Engineer: Our target is a UspA domain-containing protein from Deinococcus. The site combines a helical surface with the edge of a beta sheet, and the design is a 68-residue minibinder.

Target sequence: MLKTVLVPVDDDPCSEHCVQYAFDLARLLGSQVVILHVATCADGLDRGKTILERLGHGGRFPARMLLIQHPSVPEAVLKVIEKHKADLLLLGRCAGDAFTVREGIREKLLEQSPIPVQVVPIQMKTRPSYLDRFQTGV

Starting binder: MVEIKATPDKKEFLKKLKKEMKKVGMEEIFPLLYFAYKYYIEIPPEFEGEAIVEIYYKGRIVRLTIKR

The predicted pose of the binder on its target:
Amino acid sequence: MLKTVLVPVDDDPCSEHCVQYAFDLARLLGSQVVILHVATCADGLDRGKTILERLGHGGRFPARMLLIQHPSVPEAVLKVIEKHKADLLLLGRCAGDAFTVREGIREKLLEQSPIPVQVVPIQMKTRPSYLDRFQTGV
Amino acid sequence: MVEIKATPDKKEFLKKLKKEMKKVGMEEIFPLLYFAYKYYIEIPPEFEGEAIVEIYYKGRIVRLTIKR
Repeated sequence: MLKTVLVPVDDDPCSEHCVQYAFDLARLLGSQVVILHVATCADGLDRGKTILERLGHGGRFPARMLLIQHPSVPEAVLKVIEKHKADLLLLGRCAGDAFTVREGIREKLLEQSPIPVQVVPIQMKTRPSYLDRFQTGV
Repeated sequence: MVEIKATPDKKEFLKKLKKEMKKVGMEEIFPLLYFAYKYYIEIPPEFEGEAIVEIYYKGRIVRLTIKR
């Protein structure tokens, strides 16, 4: 039974689609969404707060926002999976990610995750739906 | 890797999907594949090209290709 969907996020278009997909999935299954940002140093904490406010809209149920400082993004994500008993890890794939730090993180998570990892497609030509309104609140 | 191509015929696709997941012993991820099908083929937004959904679990990759 899928009870908790974990969505690691950054300030890229993949994160917005991934969060929307997670909300729609969770609505269907009655699951909780946990939106996580990992700041790799203290300097990134304020940026992380801004990212979470934009994507989560603060106070929305059943979503939970987590901001964690940790030098290793994959290790932090794996710790959150265990602590929050996540049942699904949801990752986005951005166009142009082939040689980025983000791809290296995804590769490690795909190898090490103890739960299913679903990669959500981003390269779609879509018209904004009413569910995409979360994108316009920034 | 298990590759599955979605079809617009929902009954035919779900029958195929269930059969394939049973064959490879991955019935537990069937709900994820079902939702992906519903999300990308039945429900807006409109899209052009293919949606490729990948699920990694227990050292296996299931790839669902969805065309409209």

How do they meet?

Analyst: Every structure and outcome here is computed, with nothing measured in a laboratory. The binder's second helix sets L32, F35, Y39 and Y40 against a patch that includes the target's Y21, D24, L25, L28 and L88. Its second strand runs alongside the target's V117 to V119, held by backbone hydrogen bonds. Each variant is compared with the parent sequence, meaning the best design so far.

Engineer: What does F47W do in the binder's loop?

Analyst: Predicted binding is about the same, so the parent sequence stays. Phenylalanine only grazes the target's T126, while the larger tryptophan rests against its R127, with no evident benefit.

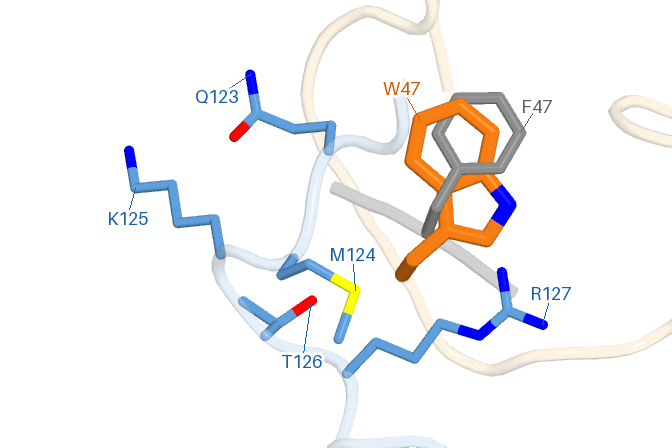
F47W near target residues Q123 to R127, with the old side chain gray, the new one orange and the target's residues blue. In every panel, a dashed line is a polar contact in that particular model; the discussion ignores those that don't recur across predictions.

Engineer: And A36G/E46R, in the second helix and the loop?

Analyst: This variant is predicted to bind more weakly and is dropped. Glycine loses alanine's light touch on the target's Q118, and arginine brushes target D24 and K125 instead of T126. Glycine may destabilize the helix, but these faint contacts don't settle the cause.

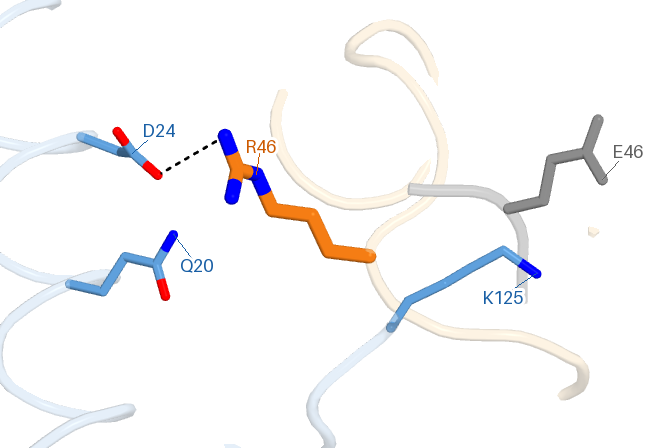
E46R near target Q20, D24 and K125, with the old binder laid onto the new pose.

Engineer: How about I29T/L32I/F47Y?

Analyst: Predicted binding hardly changes, and none is kept. In the binder's helix, threonine still meets the target's P116, while isoleucine retains target L2 and L88 and adds P116 and Q118. The loop tyrosine reaches target M124. Extra contacts need not make a better interface.

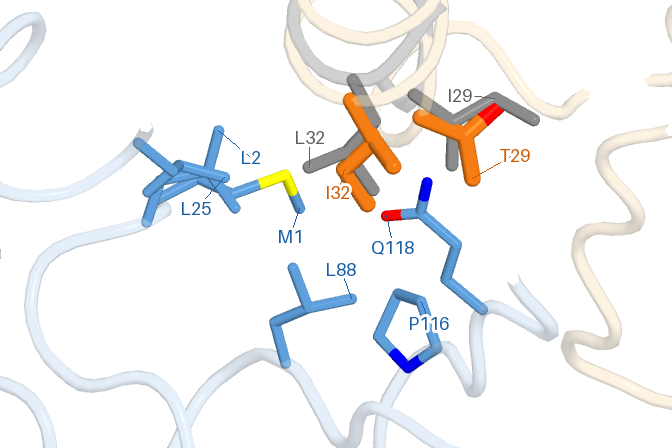
L32I and I29T with target L2, L88, P116 and Q118.

Engineer: What happens with F35L/Y39F on that helix?

Analyst: Predicted binding is weaker, so the parent sequence stands. The binder's F35 spans the target's Y21, D24, L25 and L28, whereas leucine reaches only L25 and L29. Phenylalanine at 39 preserves the packing but lacks the hydroxyl that bonds to target D24. Either loss could matter.

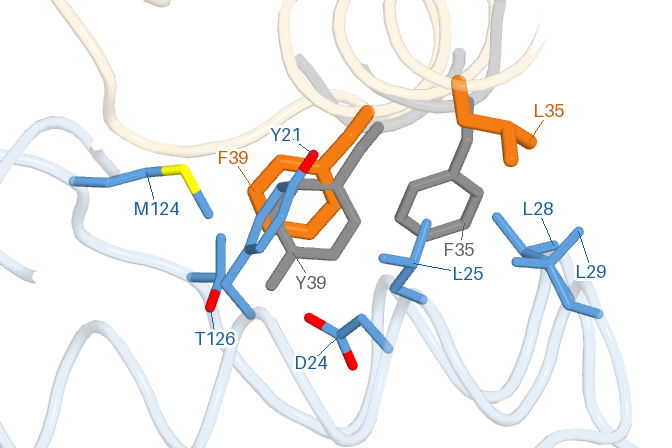
Y39F and F35L with target Y21, D24, L25, L28 and L29.

Engineer: And F35L/Y39Q?

Analyst: The pair is predicted to weaken binding greatly and is discarded. The binder moves, leaving its L35 against the target's L29 and its Q39 against target L28. Binder positions 35, 39 and 40 all lose their packing with target Y21, suggesting that their aromatic rings together help seat the helix.

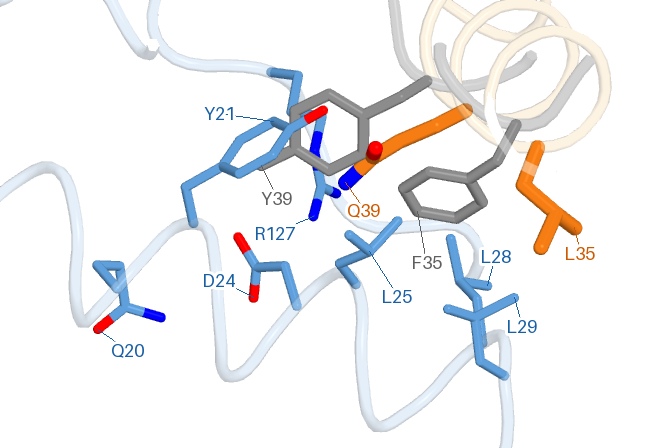
Y39Q and F35L with target Y21, D24, L28 and L29.

Engineer: On the binder's second strand, what about I52V/Y56F?

Analyst: It is predicted to bind about as tightly, leaving the parent sequence in place. Position 52 only skims the target either way. Phenylalanine at 56 keeps tyrosine's packing against target L110 and V119 and its backbone bond to V117, so the hydroxyl looks dispensable.

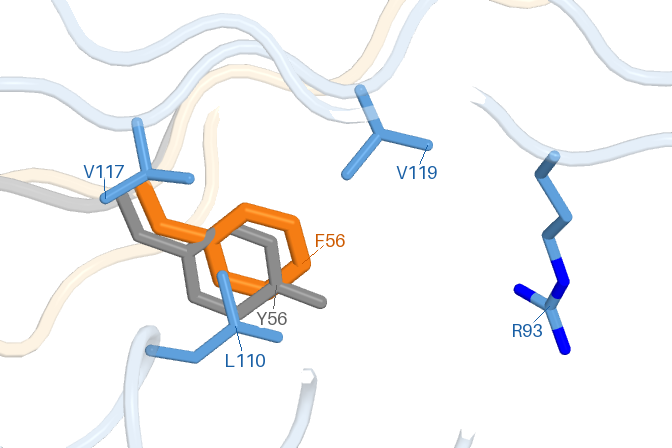
Y56F with target R93, L110, V117 and V119.

Engineer: What comes of Y40R/E46D/Y56N?

Analyst: Predicted binding is far weaker, and the variant is set aside. The binder's Y40 hydrogen-bonds to the target's H17 and lies against its Y21 and P121; arginine finds no lasting partner, nor does aspartate at 46. Asparagine at 56 keeps the backbone bond but loses packing with target V119, and the binder repositions. Lost aromatic surface is a plausible cause.

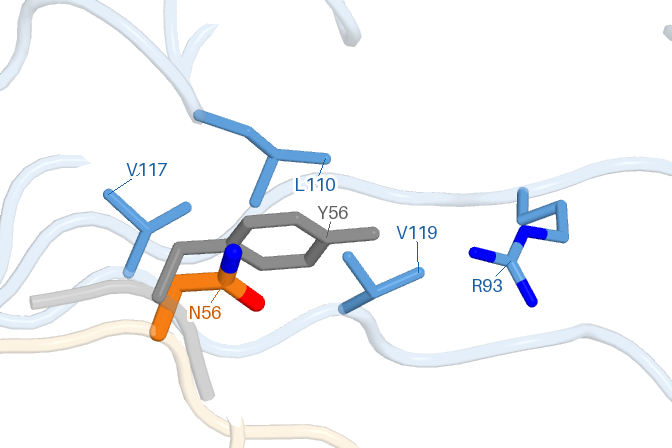
Y56N with target R93, L110, V117 and V119.

Engineer: How does F35L/Y39R/E54L fare?

Analyst: It is predicted to bind more weakly and isn't kept. Arginine forms a salt bridge with the target's D24, but leucine at 35 loses target Y21 and D24, and leucine at 54 cannot maintain glutamate's salt bridge to target R93. The binder settles differently, and the new charge pair apparently fails to compensate.

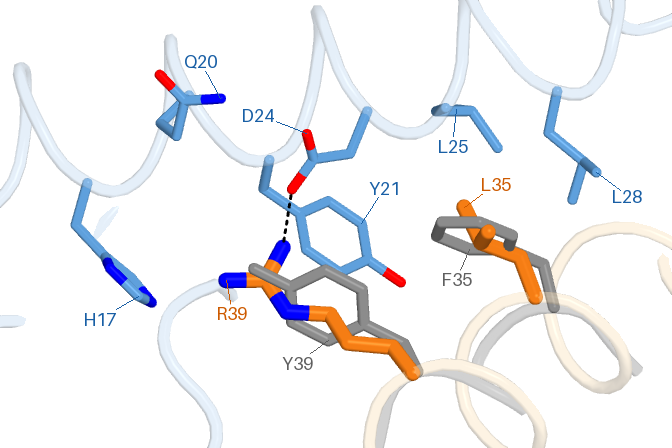
F35L and Y39R with target Y21, D24, L25 and L28.

Engineer: What about Y39T alone?

Analyst: Predicted binding is essentially unchanged, and the parent sequence keeps tyrosine. Threonine holds on to the target's Y21 but gives up D24, while contacts appear elsewhere with target M1 and L2. The hydrogen bond to target D24 thus seems optional, which casts suspicion on F35L in the earlier variants without isolating it.

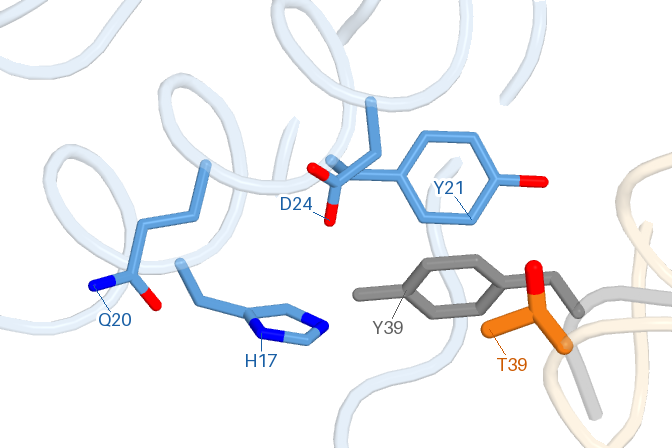
Y39T with target H17, Q20, Y21 and D24.

Engineer: And I52M?

Analyst: Predicted binding stays level, so it isn't adopted. Like isoleucine, methionine makes only glancing contact with the target's V119 and P121.

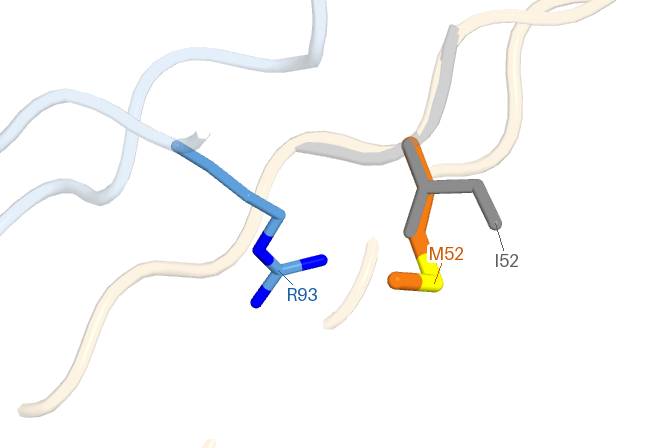
I52M with target R93.

Engineer: Back in the loop, what does F47M do?

Analyst: It makes no appreciable difference to predicted binding, and the binder retains F47. Flexible methionine lies along the target's Q123 and M124, but as with tryptophan, added contact here seems to count for little.

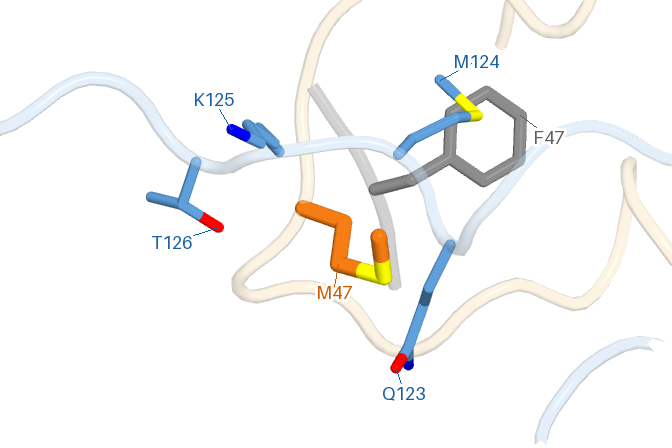
F47M with target residues Q123 to T126.

Engineer: What about A51L/I52T on the strand?

Analyst: Predicted binding is stronger, and this becomes the parent sequence. Leucine presses against the target's P121, which alanine scarcely reaches, while threonine stays peripheral. The binder also adjusts its position, so that its Y40 hydrogen-bonds to the backbone of target P121 and its E28 meets target M1. Better nonpolar coverage of the proline may explain the gain, though neither replacement is tested alone.

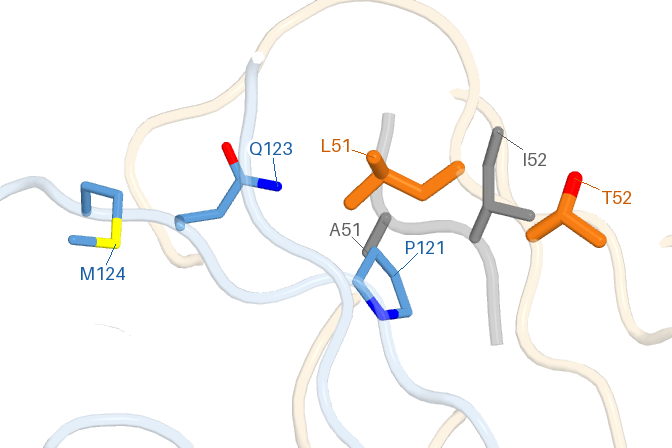
I52T and A51L with target P121, Q123 and M124.

Engineer: From there, how does F35M/E54I/Y56F do?

Analyst: It is predicted to bind far more weakly and is dropped. Methionine contacts the target's L25, L28 and L29 but leaves Y21 and D24. The strand's backbone bonds survive, yet the binder moves, and its Y40 loses the hydrogen bond to target P121. Since Y56F looked tolerable earlier, the other replacements are likelier causes.

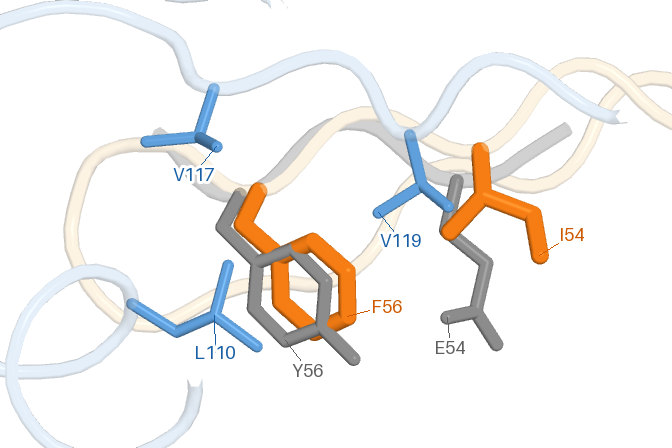
Y56F and E54I with target L110, V117 and V119.

Engineer: And I55V, in the same strand?

Analyst: This replacement is predicted to strengthen binding and joins the parent sequence. Both side chains sit against the target's Q118, so the contacts don't explain it. Valine keeps the branching that suits a strand, and being smaller may simply fit better.

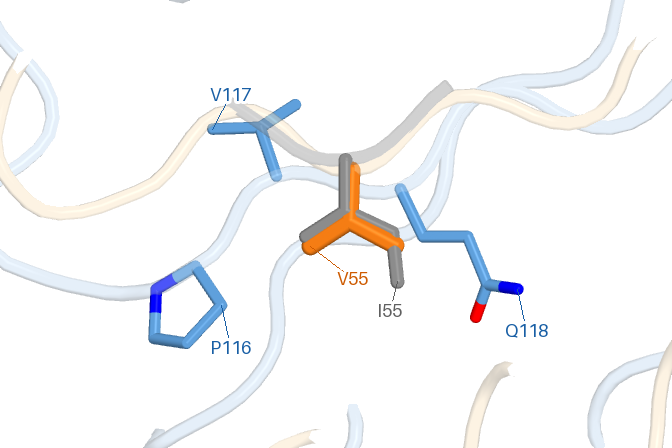
I55V with target P116, V117 and Q118.

Engineer: What follows from I29E/Y57N?

Analyst: Predicted binding is weaker, so neither carries forward. Both positions still meet the target's P116, but the binder's E28 and P31 lose target M1 and L2, respectively. A proline ring probably prefers nonpolar neighbors to a carboxylate and an amide.

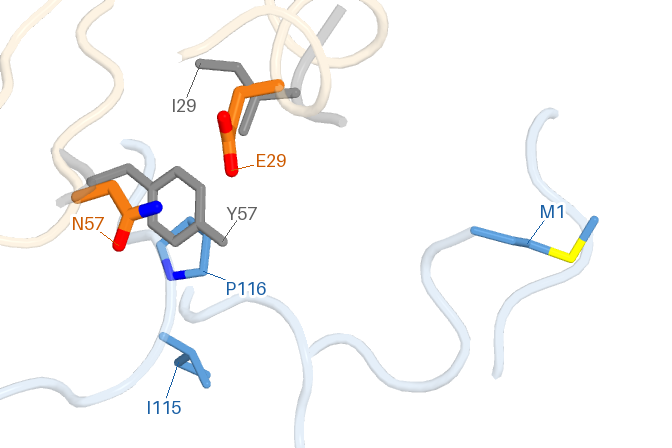
Y57N and I29E with target M1, I115 and P116.

Engineer: And Y40E/Y57V?

Analyst: That variant is predicted to bind much more weakly, and the parent sequence holds. Valine maintains contact with the target's P116, but glutamate loses tyrosine's packing with target Y21 and P121 and its hydrogen bond. As with arginine earlier, a charged side chain at 40 appears ill suited to these rings, although Y57V may contribute.

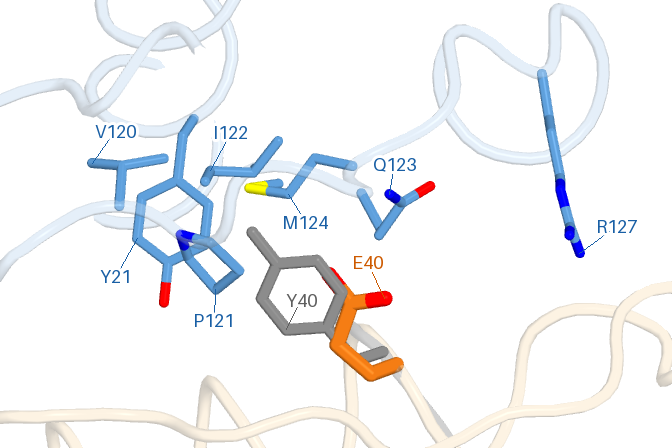
Y40E with target Y21, V120, P121 and their neighbors.

Engineer: How about E46H/E54Q/V55I?

Analyst: Together they are predicted to weaken binding and are left behind. Histidine has no stable contact. Neutral glutamine keeps the backbone bond to the target's V119 but loses the salt bridge to its R93. V55I undoes the earlier favorable replacement, so the lost charge cannot be singled out.

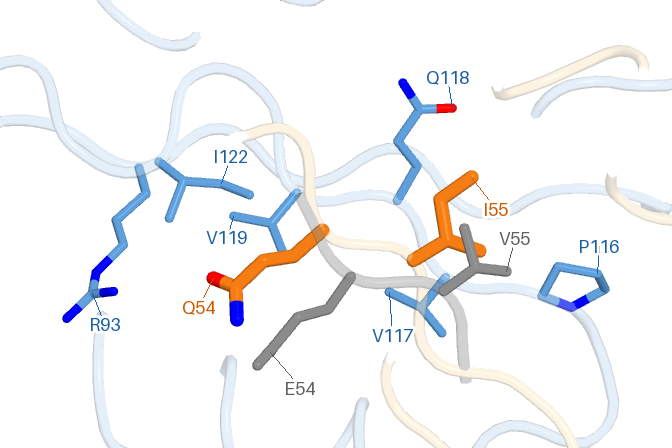
E54Q and V55I with target R93, Q118 and V119.

Engineer: What does A36S/I43L/V53Y do?

Analyst: It is predicted to bind more tightly and becomes the parent sequence. Serine's hydroxyl hydrogen-bonds to the target's Y21 and Q118, which alanine merely brushes. Tyrosine at 53 keeps target P121 and trades Q118 for Y21 and V120, as the binder's Y40 comes away from target Y21. In the loop, leucine gives up target Y130 and just grazes Q123. Serine and tyrosine look the likelier contributors, but their effects aren't separated.

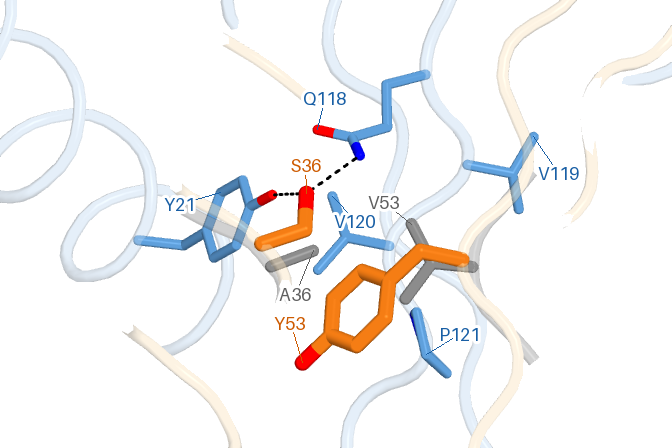
V53Y and A36S with target Y21, Q118, V120 and P121.

Engineer: Which design is best overall?

Analyst: That one, carrying A36S/I43L/A51L/I52T/V53Y/I55V. Its predicted binding is far stronger than the starting binder's, and its interface is modelled with confidence.

Final binder: MVEIKATPDKKEFLKKLKKEMKKVGMEEIFPLLYFSYKYYIELPPEFEGELTYEVYYKGRIVRLTIKR

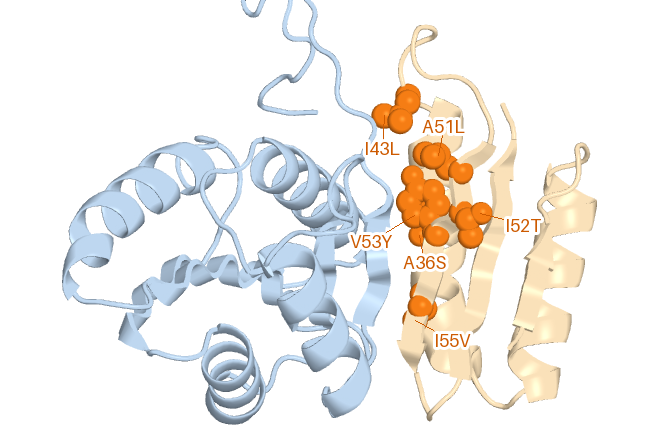
The whole final complex, with the target pale blue, the binder pale orange and side chains that differ from the start as orange spheres.

Engineer: So what does this target want from a binder?

Analyst: The predictions favor a strand paired with the target's sheet edge and a helix covering the neighboring nonpolar patch. On the strand, binder E54 and Y56 make backbone bonds to target V119 and V117, with the glutamate also pairing with target R93 and the aromatic ring covering target L110. Valine is preferred to isoleucine at 55, the only gain traced to a single replacement. Larger side chains at 51 and 53, leucine and tyrosine, cover target P121, though each arrives alongside other changes.

On the helix, the favored design has aliphatic residues at 29 and 32, phenylalanine at 35 across the target's Y21, L25 and L28, and a small hydrogen-bonding serine at 36. Binder positions 47 and 52 tolerate several side chains, and 39 accepts threonine.

The predictions disfavor combinations that remove the ring at 35 or 56, put glycine at 36, place a charge at 40, remove the charge at 54, or make both 29 and 57 polar. Those warnings come from grouped replacements, so the blame on any one position remains an inference.